# A minibinder against Immunity protein 26, change by change

The starting design is a 63-residue minibinder that lays three β-strands and a loop against a largely aromatic patch of Immunity protein 26.

Target sequence: MKKIIVYPGEIFCIPLFMPKDDWDLKMKLSDEDLDKEFAFGRVIETSSSVLVEIFKKIGSAKTSIDEIVNSGILFSPLLIFWDGVVKKRWRIIGKTENYDKYKHSNYDKLKMIFGVGEDFRLRHFSTKKETPITREEFNGYQFSIVWFPIDLENRILKAIE

Starting binder sequence: MEKKYVKFKKSGGKIYAAVKDENGMLVDTLEVGEGLKEELAVMLSEEEMEEAEKELKKFLKKV

The predicted pose of the binder on its target:
Amino acid sequence: MKKIIVYPGEIFCIPLFMPKDDWDLKMKLSDEDLDKEFAFGRVIETSSSVLVEIFKKIGSAKTSIDEIVNSGILFSPLLIFWDGVVKKRWRIIGKTENYDKYKHSNYDKLKMIFGVGEDFRLRHFSTKKETPITREEFNGYQFSIVWFPIDLENRILKAIE
Amino acid sequence: MEKKYVKFKKSGGKIYAAVKDENGMLVDTLEVGEGLKEELAVMLSEEEMEEAEKELKKFLKKV
Repeated sequence: MKKIIVYPGEIFCIPLFMPKDDWDLKMKLSDEDLDKEFAFGRVIETSSSVLVEIFKKIGSAKTSIDEIVNSGILFSPLLIFWDGVVKKRWRIIGKTENYDKYKHSNYDKLKMIFGVGEDFRLRHFSTKKETPITREEFNGYQFSIVWFPIDLENRILKAIE
Repeated sequence: MEKKYVKFKKSGGKIYAAVKDENGMLVDTLEVGEGLKEELAVMLSEEEMEEAEKELKKFLKKV
């Protein structure tokens, strides 16, 4: 089995035209699809899951990297499974040269809520510090849900309506 | 209270539960293991929990 290696700064396209019920990721991207509508993301860092940001630009897979990055982020960075690229539903189309997550992705401002039940903690990614957080303080922070490809596509579609 | 359901998927050698609302939107992702039932009980009714258990058994037979 060929391992697909993911690198920080890589930019990938996410098809907005594939079936939403394709849970097993049977549909794969073909060269004929590259002129259709895509969203785009950039890899910020990798661990057991992949931290990415999703850009506002919607366009063909031939959209320039600068146009993508300069459009700004659609929502806060999130954790995903890399299965979209592994299964060839999504495609790496380029990268940010000399990528630095602090410079390019505001990494020092990234925080997420971790935890289950009543033991929630706010994690500051750059310092790896976690502090207790109450339900009253949740506003404005994203939960550390890890998104499958189908679910991320649906979230993007909802956000751009 | 919005109805929820669970789908299961293997990724990276681990099994995950994807909890979804009735519109198919992702509510949470949980690693399958010790404590999953307690984690799901925060989000699911007894009926929804029973259906999730059936789905897990069905998924595990295929793996």

All structures and effects described here are predicted by a model, and none has been checked by experiment.

Target loops supply W23, F81, I145, V146, W147 and F148, while target helices add the charged D83, D151 and R155. The binder's first strand runs past target W23 and offers a hydrogen bond from S11 to target D83. Its second strand sets Y16 and A18 against the aromatic rings and pairs K20 with target D151. Binder M25 and L26 reach the surface from the following loop, and T29, on the third strand, hydrogen-bonds to the backbone of target V146.

Each mutant is compared with the parent sequence, the best design up to that point. Residues belong to the binder unless marked as the target's.

## A18I+L26Q

A18, on the second strand, lies against target W23 and F148, and loop residue L26 meets target I145, W147 and D151. The mutant is disfavored by the calculation and is set aside. It has no reliable docked position. Crowding by isoleucine or the loss of a nonpolar leucine could each be responsible.

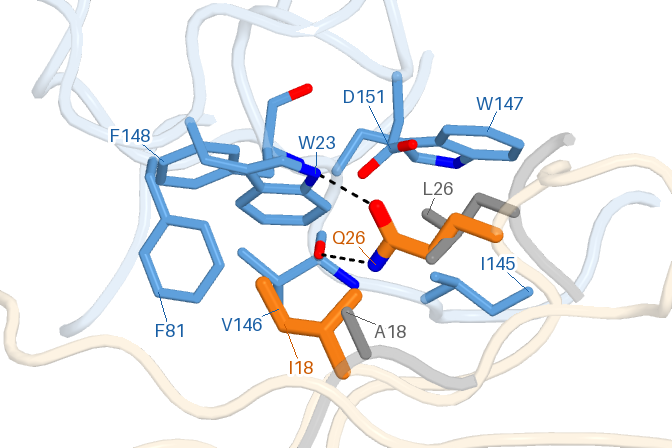
A18I+L26Q, with old side chains in gray, new ones in orange, and target residues including W23, W147 and F148 in blue. The close-ups each come from a single predicted structure, whose polar contacts are dashed; the discussion ignores those that don't recur across predictions.

## K9F+S11R

On the first strand, K9 touches target W23 and F148 and hydrogen-bonds to that tryptophan's backbone, while S11 touches target F81 and bonds to target D83. Predicted binding is far weaker, so the parent sequence stays. The model cannot place the mutant with confidence, perhaps because this stretch lies too close to the target to admit a rigid ring and a long arginine.

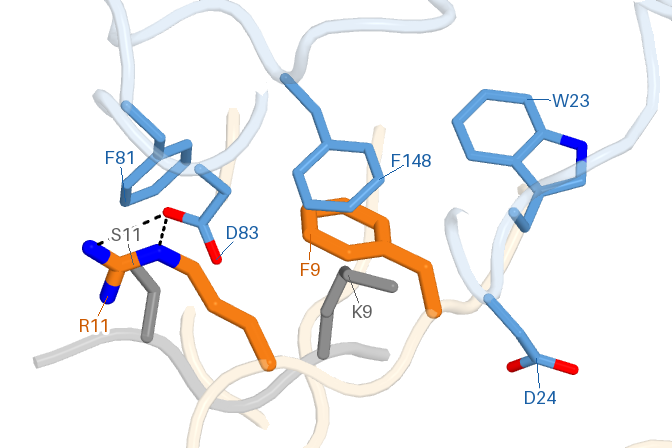
K9F+S11R beside target W23, F81, D83 and F148.

## K7R+E39Q

K7, on the first strand, rests on target W23, whereas E39, in the first helix, has no lasting contact. The changes are predicted to be tolerated, without a gain, and are not kept. R7 meets the same tryptophan and Q39 remains free, as might be expected of two conservative replacements.

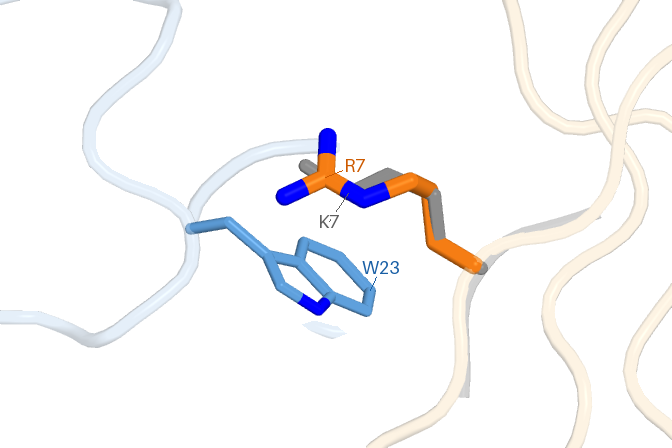
K7R next to target W23.

## G24N+V27A

Loop residue G24 only grazes target D151, as third-strand V27 does target I145. By the model, this mutant is less likely to bind, and it is dropped. No dependable complex emerges, and such faint contacts hardly explain why. The loop may need glycine's flexibility, or the sheet may benefit from valine's preference for strands.

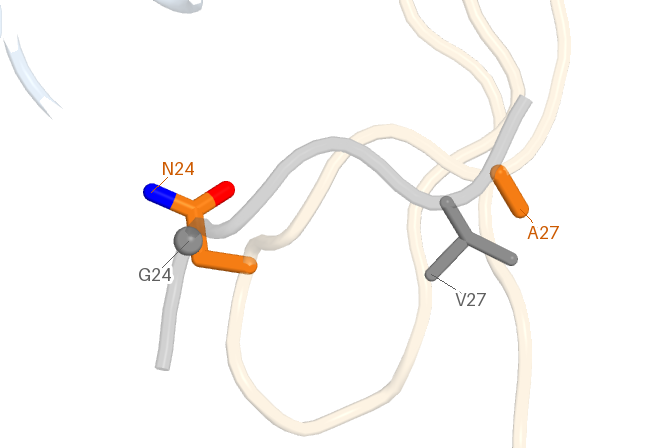
G24N+V27A, with no target residue near enough to be drawn.

## S11T+E39H

S11 lies on target F81 and hydrogen-bonds to target D83; helical E39 has no regular partner on the target. The predicted effect is positive, and the mutant becomes the parent sequence. T11 retains both interactions, and H39 now contacts target V116. Threonine keeps the hydroxyl while suiting a strand better than serine, but the histidine contact could equally account for the gain.

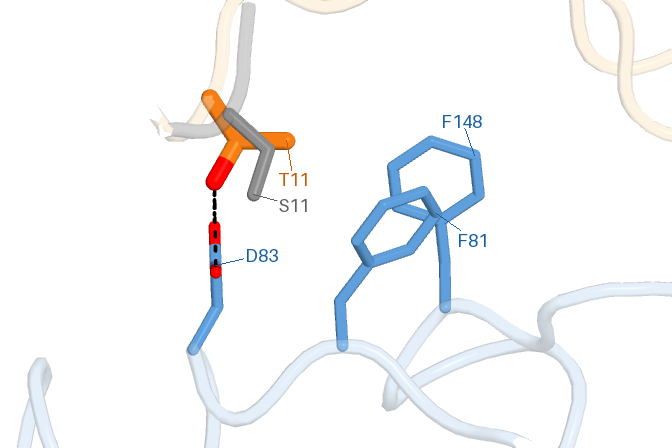
S11T among target F81, D83 and F148.

## L26Q

Here L26, the loop residue lying against target I145, W147 and D151, changes alone. Predicted binding is weaker, and leucine is retained. Q26 keeps those neighbors and even adds hydrogen bonds to the backbone of target V146 and F148. Nearby, M25 gains contact with target W147, and T29 shifts its packing from target F148 to V146. The new bonds probably fail to repay the cost of stripping water from an amide in a mostly nonpolar site.

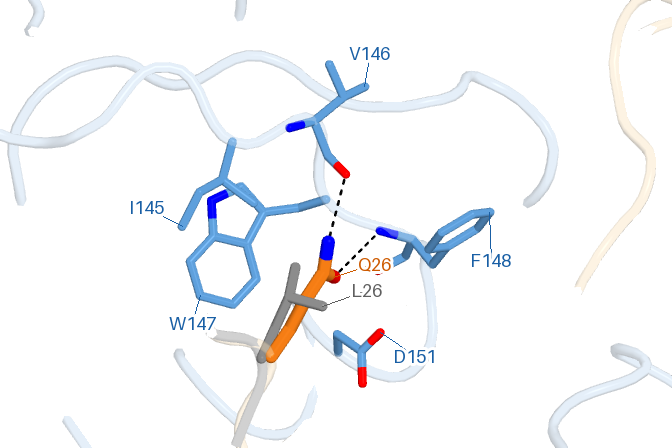
L26Q with target I145, V146, W147, F148 and D151.

## K9A+G12D

K9 lies across target W23 and F148 and bonds to the backbone of the former, while G12, in the adjoining loop, makes no persistent contact. The calculation favors the mutant, and both changes are carried forward. A9 loses the hydrogen bond but still touches both rings, and D12 just brushes target K3. A methyl group may fit the rings more neatly than lysine, or the aspartate may profit from the nearby positive charge.

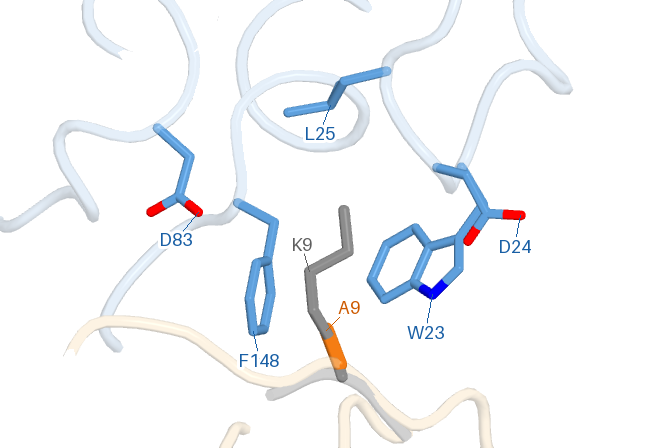
K9A near target W23, D24, L25, D83 and F148.

## K4Y+M43L

Neither K4, on the first strand, nor M43, in the first helix, consistently reaches the target. Predicted binding is essentially unchanged, and the parent sequence stands. Y4 and L43 also remain outside the interface, which probably explains the indifference.

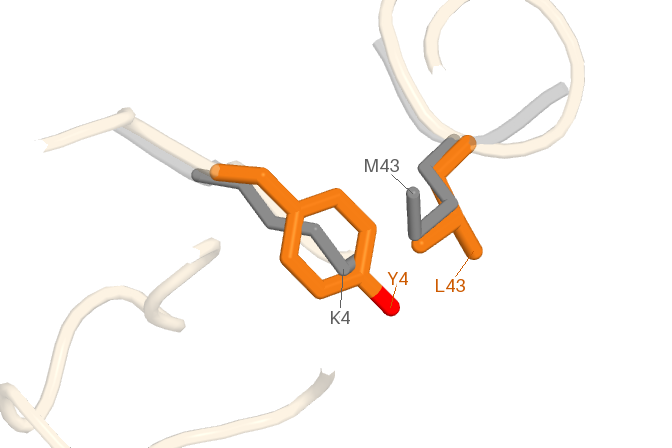
K4Y+M43L, with no target residue within drawing range.

## V63I

V63, the binder's C-terminal residue, has no stable contact with the target. Lengthening it to isoleucine is predicted to be advantageous, and the change joins the parent sequence. I63 makes no stable contact in this mutant either, so the contacts leave the gain unexplained.

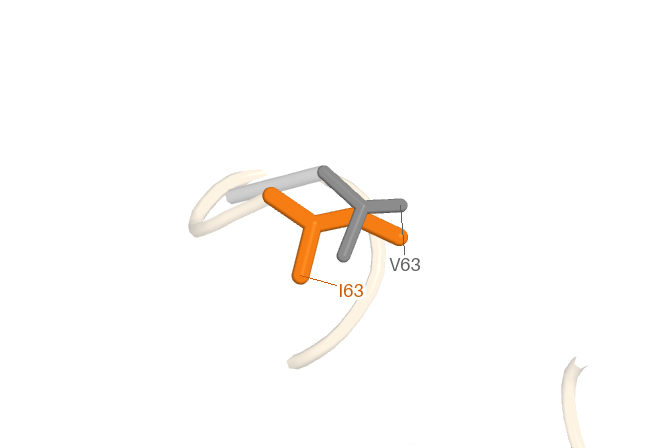
V63I, with no target residue close enough to appear.

## K7I+Y16I

K7 leans on target W23, and Y16, on the second strand, spans target F81 and F148. This pair is strongly disfavored by the calculation and is discarded. The mutant finds no convincing position on the target. Loss of packing between aromatic rings is a plausible cause, although the change at position 7 may contribute.

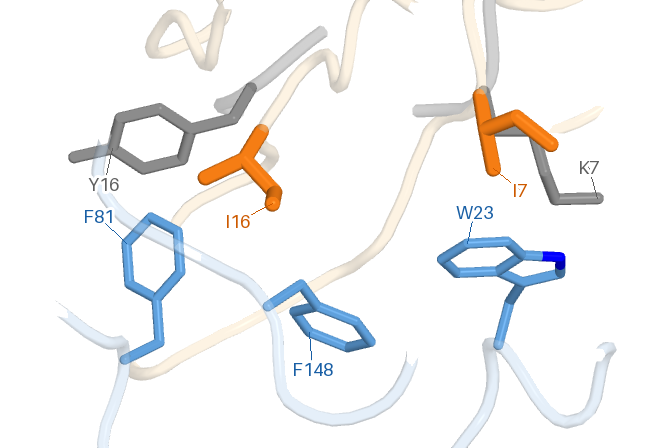
K7I+Y16I facing target W23, F81 and F148.

## Y16L+D28A

Y16 sits against target F81 and F148, while D28, on the third strand, only skims target I145. The predicted effect is strongly negative, and neither change is kept. The docking becomes uncertain. Leucine is nonpolar but lacks tyrosine's flat face, which again suggests a need for a ring, though removal of the aspartate cannot be excluded as a cause.

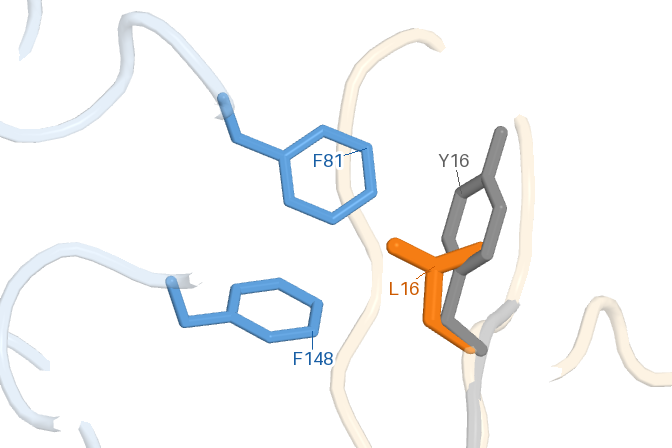
Y16L laid onto the pose of the parent sequence, with target F81 and F148.

## K20Y+T29V

K20 touches target W23 and forms a salt bridge with target D151. T29 touches target F148 and hydrogen-bonds to the backbone of target V146. The mutant is much less likely to bind, by the model, and is rejected. No trustworthy complex results. Tyrosine cannot form the salt bridge, and valine has threonine's shape without its hydroxyl, so either polar loss may matter.

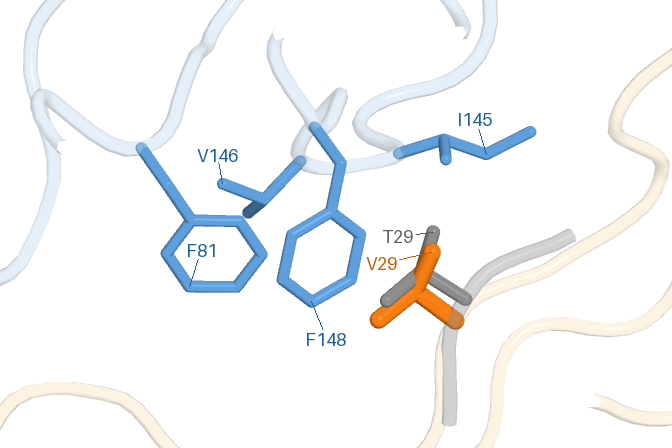
T29V with target F81, I145, V146 and F148.

## A18I

A18, whose methyl group meets target W23 and F148, now changes alone. Isoleucine is predicted to be severely damaging, and alanine stays. This single change is enough to leave the binder without a well-defined placement. Isoleucine branches at the β-carbon, and bulk so near the backbone probably collides with the target's rings.

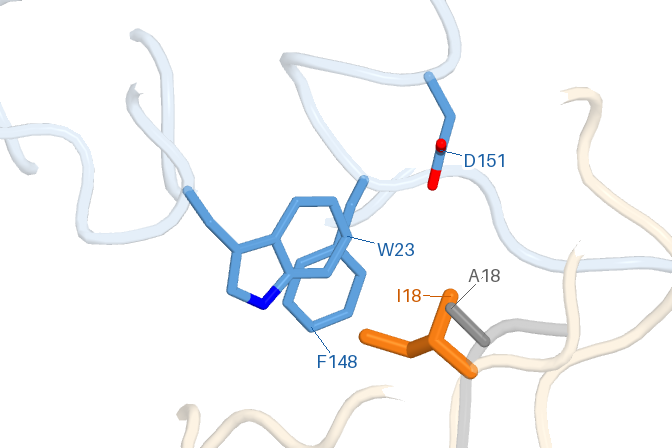
A18I beside target W23, F148 and D151.

## A9V+M25K

A9 contacts target W23 and F148, and loop residue M25 lies along target N154 and R155. Predicted binding is much weaker, leaving the parent sequence in place. With no reliable structure to inspect, the reasons are conjectural: valine may crowd the rings, and lysine may be repelled by target R155.

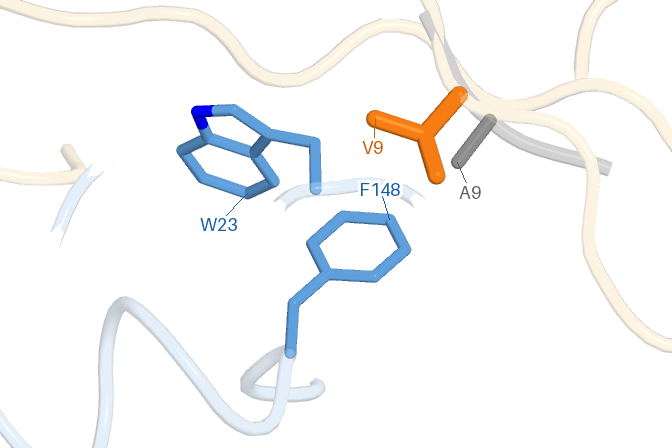
A9V next to target W23 and F148.

## Y16V+M25T

Y16 covers target F81 and F148, while M25 rests on the target helix at N154 and R155. The calculation heavily disfavors this mutant, which is not retained. V16 still touches both phenylalanines and D12 gains a salt bridge with target K3, but T25 loses its hold on the target. The shorter side chains probably bury less surface, a loss that the new ion pair apparently cannot offset.

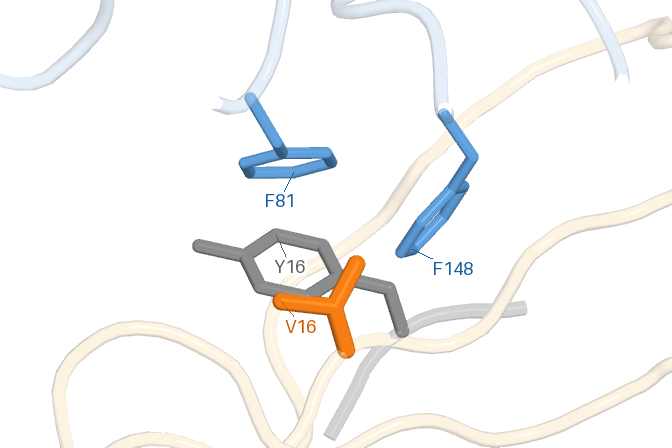
Y16V against target F81 and F148.

## F8W+A18R

F8, on the first strand, makes a backbone hydrogen bond to target W23, and A18 abuts target W23 and F148. By the model, the mutant is more likely to bind, and it becomes the parent sequence.

R18 lies along target F148 and I150 and forms a salt bridge with target D151, while W8 only grazes target W23. Other contacts rearrange: K10 meets target W23, T11 meets target F148, and binder N23 gains a backbone hydrogen bond to target K158. Meanwhile K7 and K20 leave target W23, and M25 leaves target N154. Unlike isoleucine, arginine is slender near the backbone, so it may thread past the rings to reach the acid. Its contribution cannot be separated from that of W8.

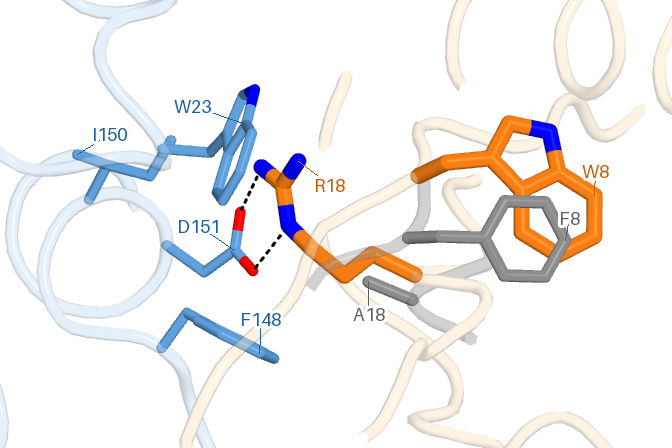
F8W+A18R with target W23, F148, I150 and D151.

## T11V+T29V

T11 touches target F81 and F148 and bonds to target D83; T29 touches target F148 and bonds to the backbone of target V146. The changes are predicted to be highly damaging, and both threonines remain. The model settles on no clear complex. Since valine nearly matches threonine in shape, at least one of the hydroxyls appears important.

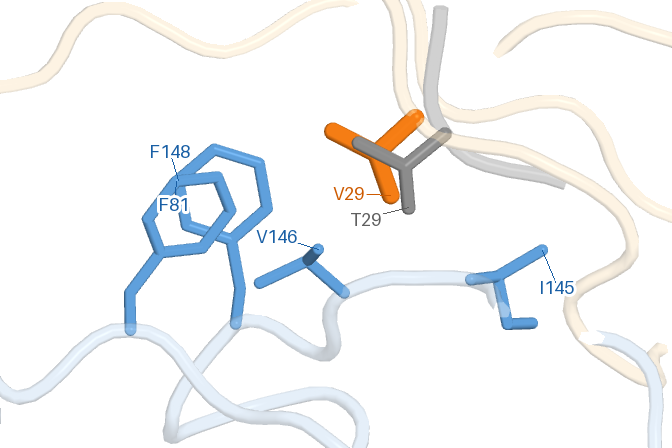
T29V surrounded by target F81, I145, V146 and F148.

## K10A+L26I

K10, on the first strand, rests against target W23, and L26 against target I145, W147 and D151. The predicted effect is large and negative, so the mutant is set aside. I26 keeps the same neighbors, but A10 leaves the tryptophan and scarcely reaches target F148. Also lost are the K20 salt bridge to target D151, a G24 backbone hydrogen bond to target N154, and the M25 contact with target R155. Altered branching at position 26 may displace the loop, or shortening K10 may let the binder shift.

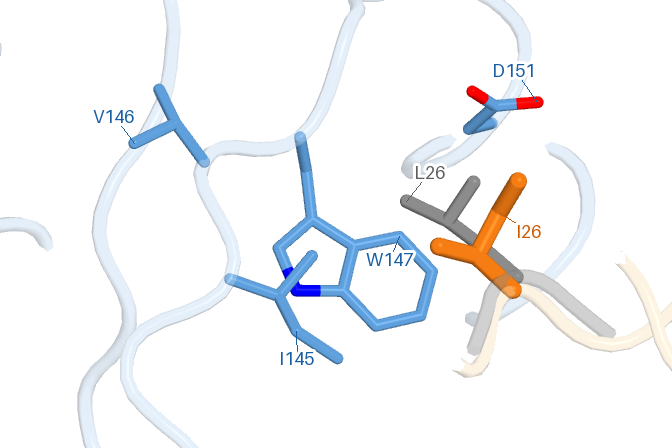
L26I among target I145, V146, W147 and D151.

## R18E+L26R

R18 contacts target F148 and I150 and pairs with target D151, which L26 also touches along with target I145 and W147. Predicted binding is far weaker, and the parent sequence is kept. The mutant cannot be docked with any assurance. Glutamate would face a like charge, and arginine would bring a charge into leucine's largely nonpolar site; either could be costly.

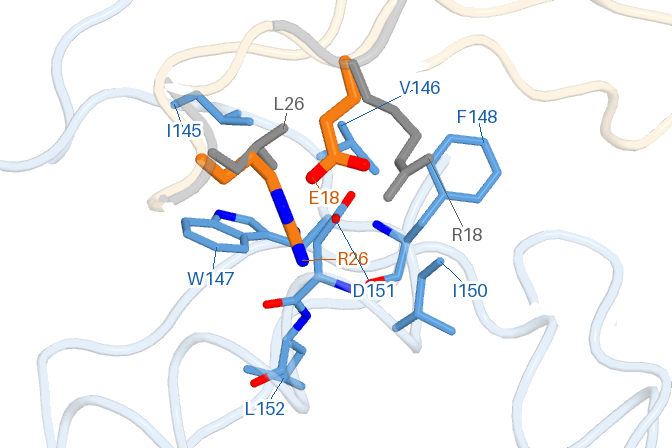
R18E+L26R laid onto the pose of the parent sequence, with target residues including I145, W147, F148, I150 and D151.

## The resulting design and the target's preferences

The best design overall carries F8W+K9A+S11T+G12D+A18R+E39H+V63I. Its predicted binding is far stronger than that of the starting design, and its interface is modelled with confidence.

Final binder sequence: MEKKYVKWAKTDGKIYARVKDENGMLVDTLEVGEGLKEHLAVMLSEEEMEEAEKELKKFLKKI

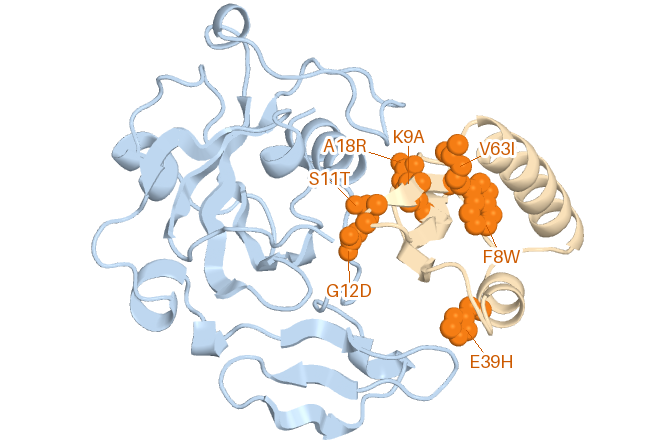
The whole final complex, with the target in pale blue, the binder in pale orange, and side chains that differ from the start as orange spheres.

The predictions favor a close fit over the target's aromatic loops. A small A9 lies against target W23 and F148, an aromatic Y16 covers target F81 and F148, and leucine at position 26 meets target I145 and W147. In the final complex, K10, F59 and I63 also gather around target W23, while the long, uncharged M25 reaches target W147, R155 and K158.

Around this packing, the model prefers well-placed polar groups. Threonines at positions 11 and 29 supply hydroxyls to target D83 and the backbone of target V146. Positive side chains at 18 and 20 pair with target D151, and loop residues N23 and G24 make backbone hydrogen bonds to target K158 and N154, respectively.

The clearest things to avoid are isoleucine at 18 and glutamine at 26, each disfavored on its own. Paired changes also argue, less directly, against valine or phenylalanine at 9, an aliphatic residue at 16, an acid at 18, replacement of M25, and removal of the threonine hydroxyls. In these predictions, a side chain's shape and polarity must suit its site, and an added hydrogen bond or salt bridge does not by itself make a better design.